Client: A phenylalanine sits among the methionines and leucines of this site on HigA family addiction module antitoxin, from Gammaproteobacteria. What suits a minibinder here?

Target: MRTTKRRPVTVGRMLATEFLEPMNIEISELANAMGVHRNTLSRIVHDKGALTAPMAIKLAAALGNTPPSSG

Starting binder: LPTEAEVLRHMRHLRRFRARLARVIREMEKEGSPEARRIIAQSRLMIGIIDVIYRADQRRLREARRRARAAGLQ

Folding the sequences together gives this model.
């Protein structure tokens, strides 16, 4: 039986810390840009749903149109 | 509009993140579990997202440099 001594970095956490936060974009804004319901994106960010290929394509398109945040 | 420095910082962040994901994939390929396969698939999708954003940042970098030069010529 394998036990984790510290919390591993998950896909949802990586999306939040490595994409959303540096670009200063909220889940609701990103979901709207992607054409998906906020709950769908929120589930992925909170590790309640898997990141699928169709969703990754939508993420890439939306994030590619969002410049890095200065603030 | 982002400055040259802001774009460069973000591009460096993306390169470092991409390298970490590549290492994760290599380590998980040594395992055969269904969990390892999920991690590999998710990491590959993330790299795809990074590559799209990085190409956009390359365009933004050229634009930021043009703005800086124009401001310095005034």
């Amino acid at each position: 039986m394998r036990t984790t001594k510290r919390r591993p970095v998950t896909v949802g956490r990586m999306l939040a810390t490595e994409f959303l936060e540096p670009m200063n974009i909220e889940i609701s804004e990103l979901a709207n840009a992607m054409g998906v319901h906020r709950n769908t994106l929120s589930r992925i960010v909170h590790d309640k749903g898997a990141l699928t290929a169709p969703m990754a394509i939508k993420l890439a398109a939306a994030l590619g149109n969002t410049p890095p945040s200065s603030g | 509009l982002p400055t040259e420095a802001e774009v460069l910082r973000h591009m460096r962040h993306l390169r470092r993140f991409r390298a970490r994901l590549a290492r994760v994939i290599r380590e998980m390929e040594k395992e055969g579990s269904p969990e390892a396969r999920r991690i590999i698939a998710q990491s590959r999708l993330m790299i795809g997202i990074i590559d799209v954003i990085y190409r956009a940042d390359q365009r933004r970098l050229r634009e930021a440099r043009r703005r800086a030069r124009a401001a310095g010529l005034q």

Consultant: That is target Phe19, which both binder helices touch. Every structure and outcome here is computed rather than measured, from comparisons of predicted interfaces.

Client: The first mutant swaps binder glutamate 6 to leucine. In the first helix, the glutamate touches target Ser70.

Consultant: Predicted affinity increases, and this becomes the parent, the design that further swaps build on. Leucine meets target Pro68 and Ser69, and the proline ring probably suits a nonpolar neighbour.

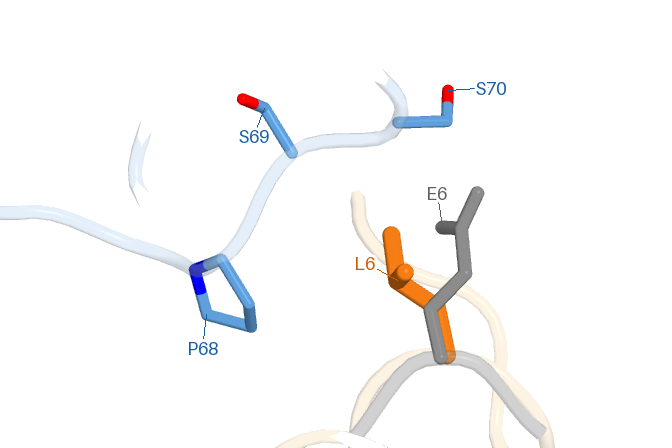
Glutamate 6 to leucine near target Pro68, Ser69 and Ser70, with the old side chain gray, the new orange and target residues blue. In every panel, a dashed line is a polar contact in that particular model; the discussion ignores those that don't recur across predictions.

Client: What about phenylalanine 17 to tryptophan? Further along that helix, it lies against target Met14, Glu18 and Phe19.

Consultant: A predicted loss, so the parent stays. Tryptophan reaches target Arg13 and hydrogen-bonds to Glu18 but leaves Phe19. The larger ring may fit awkwardly.

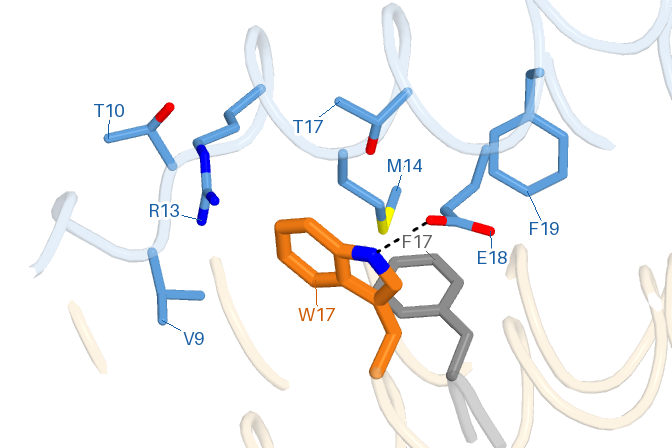
Phenylalanine 17 to tryptophan, with target Arg13, Met14, Glu18 and Phe19.

Client: And isoleucine 49 to leucine, in the second helix? It contacts target Phe19, Ala56, Leu59 and Ala60.

Consultant: This mutant is predicted to bind more weakly. Leucine keeps only the alanines and the binder shifts, suggesting that isoleucine's branching fits this hydrophobic patch better.

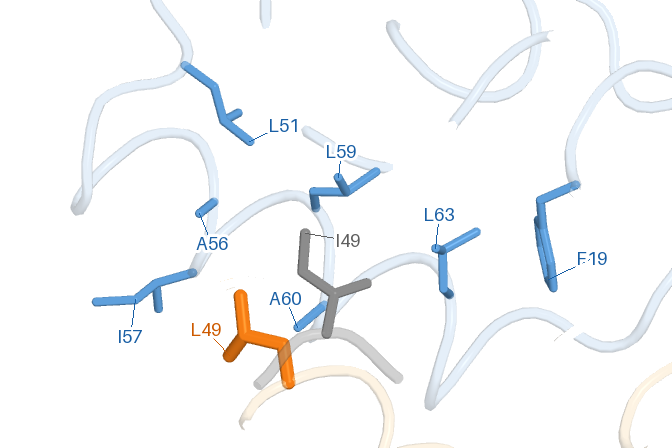
Isoleucine 49 to leucine, with target Phe19, Ala56, Leu59 and Ala60.

Client: Glutamine 42 to phenylalanine? From the second helix, glutamine touches target Val11 and Leu51, hydrogen-bonding to the latter's backbone.

Consultant: Predicted affinity is far lower. The ring rests on target Leu51 and Ala56, cannot make that bond, and may be what pushes the binder into a different position.

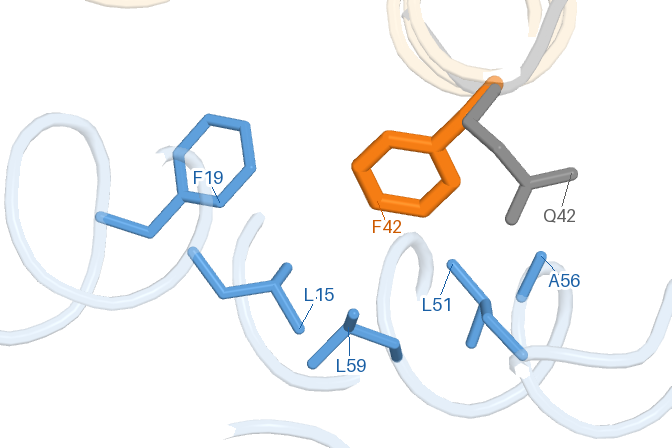
Glutamine 42 to phenylalanine near target Leu51 and Ala56, with the old binder overlaid on the new pose.

Client: Suppose we pair arginine 20 to histidine with leucine 45 to glutamine. The arginine forms a salt bridge with target Glu18, while the leucine sits against target Leu51, Thr52, Ala53 and Ala56.

Consultant: A large predicted loss. No reliable bound arrangement emerges. Giving up the charge pair or making a hydrophobic contact polar could each hurt, and this mutant cannot separate them.

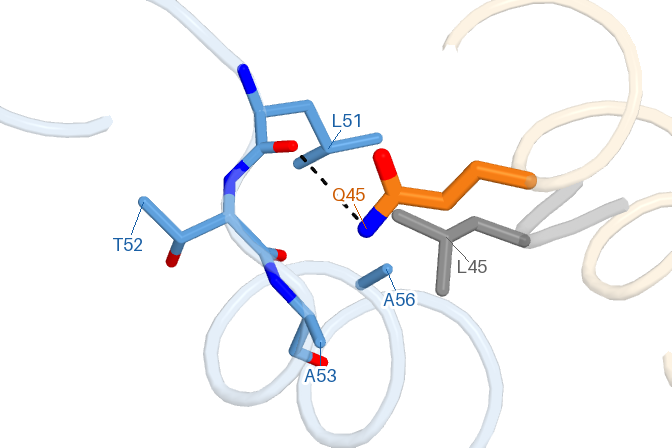
Leucine 45 to glutamine, with target Leu51, Thr52, Ala53 and Ala56.

Client: What of leucine 45 to methionine alone, on that same patch?

Consultant: Predicted affinity decreases sharply. Methionine misses target Ala53, and distant binder Leu6 loses its contacts. Compact, branched leucine may seat the second helix better than a flexible chain does.

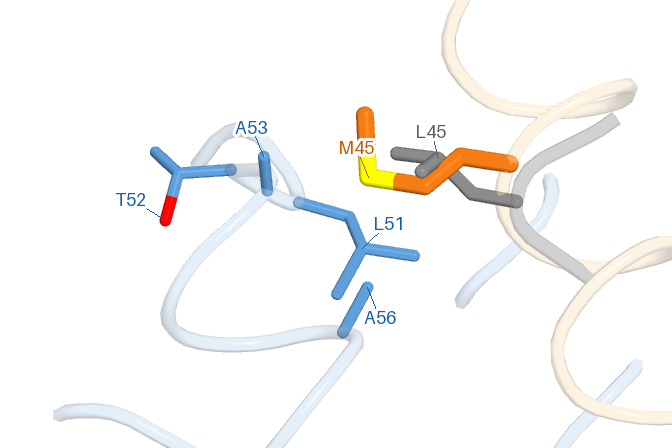
Leucine 45 to methionine, with target Leu51, Thr52, Ala53 and Ala56.

Client: And arginine 20 to leucine, replacing the first helix's salt bridge to target Glu18?

Consultant: It is predicted to bind far more weakly. Leucine finds no stable partner, and new nonpolar contacts elsewhere do not compensate. Arginine's reach and positive charge probably both matter.

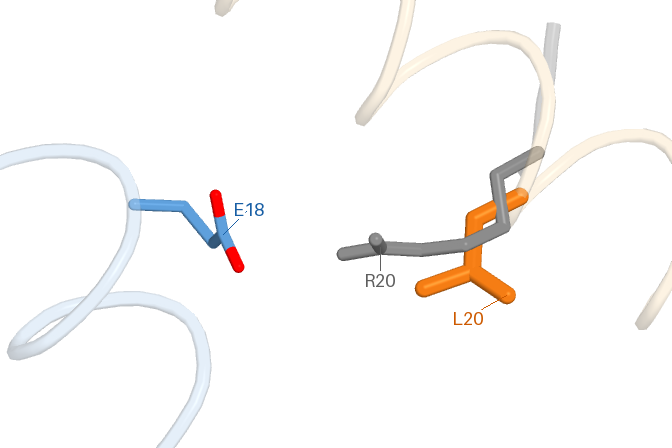
Arginine 20 to leucine, with target Glu18.

Client: Next door, leucine 21 to isoleucine? The leucine leans on target Met14.

Consultant: Predicted affinity is lower. Isoleucine still touches Met14, so that contact does not explain it. Binder His10 and His13 lose some contacts, perhaps because branching near the backbone nudges the helix.

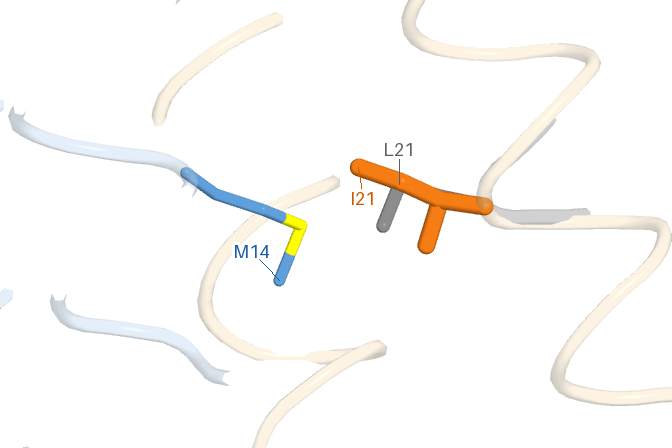
Leucine 21 to isoleucine, with target Met14.

Client: How about histidine 13 to phenylalanine with alanine 56 to leucine? The histidine touches target Pro22 and hydrogen-bonds to Glu18's side chain and backbone. The alanine, in the second helix, meets target Gly64.

Consultant: The predicted loss is large, and the binder cannot be placed with confidence. Phenylalanine cannot supply those hydrogen bonds, and leucine might crowd the glycine, but neither swap is isolated.

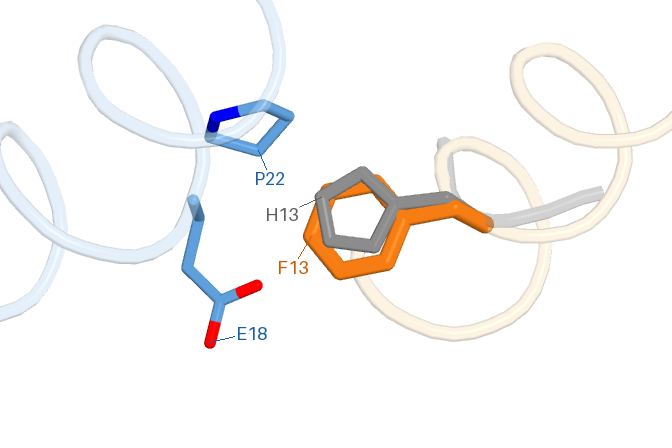
Histidine 13 to phenylalanine near target Glu18 and Pro22, with the mutant overlaid on the parent's pose.

Client: Back at the ring touching target Met14, Glu18 and Phe19, what does phenylalanine 17 to tyrosine do?

Consultant: Predicted affinity decreases greatly. Tyrosine reaches target Val9 and hydrogen-bonds to Met14's backbone but leaves Phe19. As with tryptophan, binder His13 loses its bond to target Glu18's backbone, so extra bulk may disturb the neighbours.

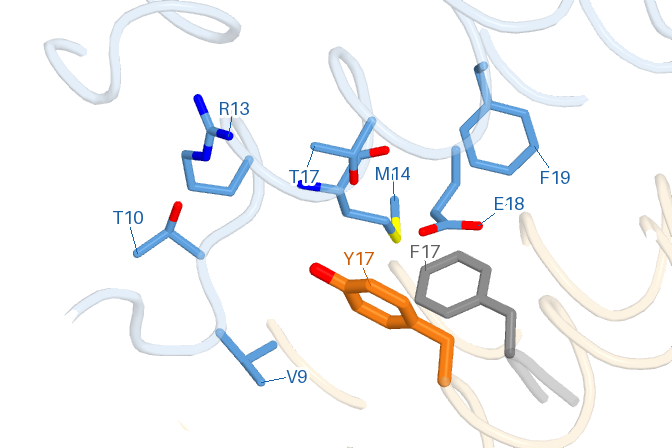
Phenylalanine 17 to tyrosine, with target Val9, Met14, Glu18 and Phe19.

Client: Arginine 60 to leucine? Late in the second helix, arginine lies along target Pro67 and Pro68 and hydrogen-bonds to Gly64's backbone.

Consultant: That brings a large predicted loss. Leucine retains only Pro67. This spot seems to need a long hydrogen-bond donor that can reach the end of the target's helix.

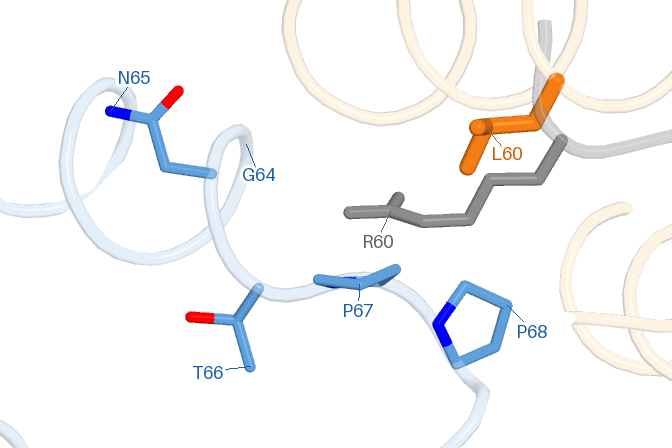
Arginine 60 to leucine, with target Gly64, Pro67 and Pro68.

Client: Consider phenylalanine 17 to glutamine with glutamine 42 to lysine. The ring contacts target Met14, Glu18 and Phe19, and the original glutamine touches target Val11 and bonds to Leu51's backbone.

Consultant: This mutant is predicted to bind more tightly, and both swaps enter the parent. Binder Gln17 keeps the ring's partners, while Lys42 touches target Val11 without the backbone bond. Binder Leu14 and Met46 now meet target Phe19. Repacking may help, but those contacts also appear in losing mutants, and neither swap can take sole credit.

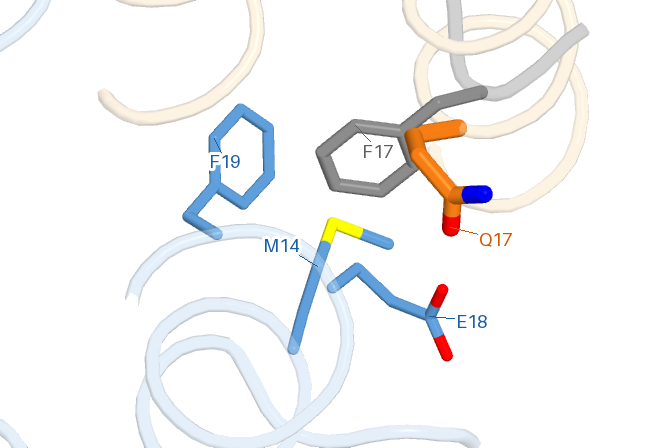
Phenylalanine 17 to glutamine, with target Met14, Glu18 and Phe19.

Client: And binder alanine 56 to lysine? In this parent, it only grazes target Gly64.

Consultant: A predicted gain, making this the new parent. Lysine rests against Gly64 and hydrogen-bonds to target Asn65. Its length probably brings a polar tip to a partner alanine cannot reach.

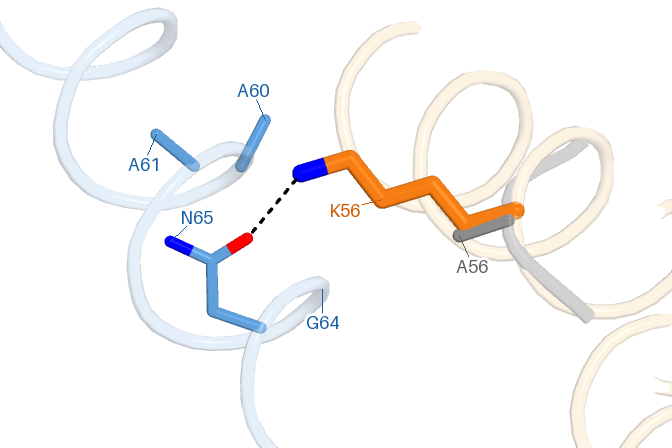
Alanine 56 to lysine, with target Gly64 and Asn65.

Client: Leucine 14 to alanine? This first-helix leucine now touches target Phe19.

Consultant: Predicted affinity is much lower, with no dependable placement of the binder. Alanine is probably too short to cover the aromatic ring.

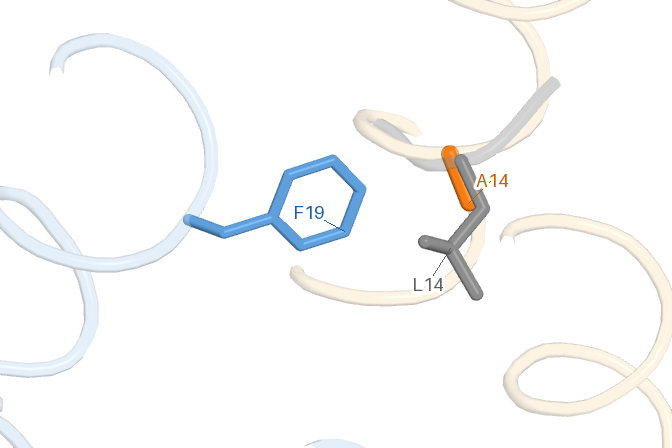
Leucine 14 to alanine, with target Phe19.

Client: What about lysine 56 to arginine, where lysine meets target Gly64 and Asn65?

Consultant: It is predicted to bind much more weakly, and the complex is too uncertain to read contacts from. The charge is unchanged, so arginine's broader tip may be the difficulty.

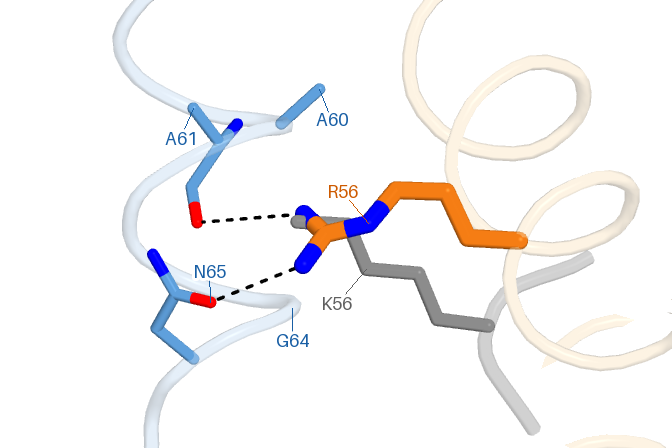
Lysine 56 to arginine, with target Gly64 and Asn65.

Client: And glutamine 17 to asparagine? In the current parent, it touches target Met14 and Glu18.

Consultant: Predicted affinity decreases steeply. Asparagine keeps both partners, so its own contacts offer little explanation. Binder Arg20 leaves target Met14 and binder Lys42 leaves target Leu51, hinting that the shorter chain alters the wider fit.

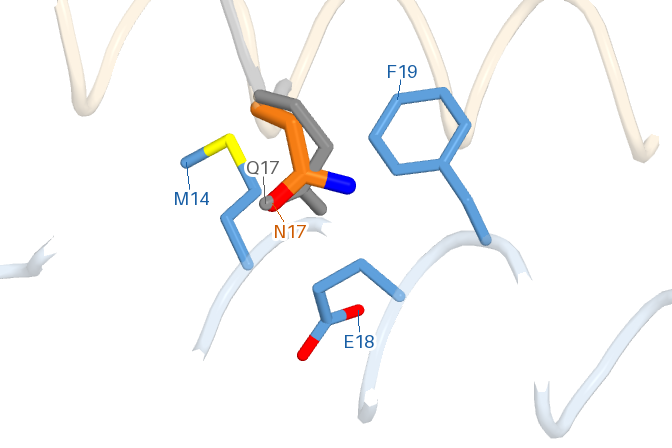
Glutamine 17 to asparagine, with target Met14, Glu18 and Phe19.

Client: Which design comes out best overall?

Consultant: The parent carrying glutamate 6 to leucine, phenylalanine 17 to glutamine, glutamine 42 to lysine and alanine 56 to lysine. Its predicted affinity is far higher than the starting binder's, and its interface is modelled with confidence.

Final binder: LPTEALVLRHMRHLRRQRARLARVIREMEKEGSPEARRIIAKSRLMIGIIDVIYRKDQRRLREARRRARAAGLQ

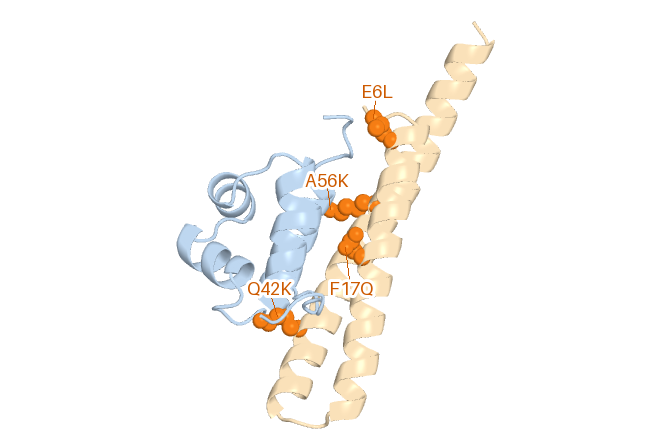
The final complex, with the target pale blue, the binder pale orange and side chains changed from the start as orange spheres.

Client: So what does this target want from a binder?

Consultant: The predictions favor a closely fitted hydrophobic centre. Binder Leu14, Met46, Ile50 and Ile53 surround target Phe19, binder Leu45 and Ile49 cover the patch around target Ala56, and binder Leu21 meets target Met14.

Around that centre, they favor polar side chains with the right reach: binder His13 and Arg20 for target Glu18, Lys56 for target Asn65, and Arg60 for the backbone of target Gly64. Leucine suits binder position 6, and Gln17 with Lys42 is favored as a pair.

They argue against larger rings or asparagine at binder position 17, phenylalanine at 42, shrinking Leu14, and trading Arg20 or Arg60 for leucine. Even conservative swaps at binder positions 21, 45, 49 and 56 bring predicted losses, so shape appears to matter alongside chemistry.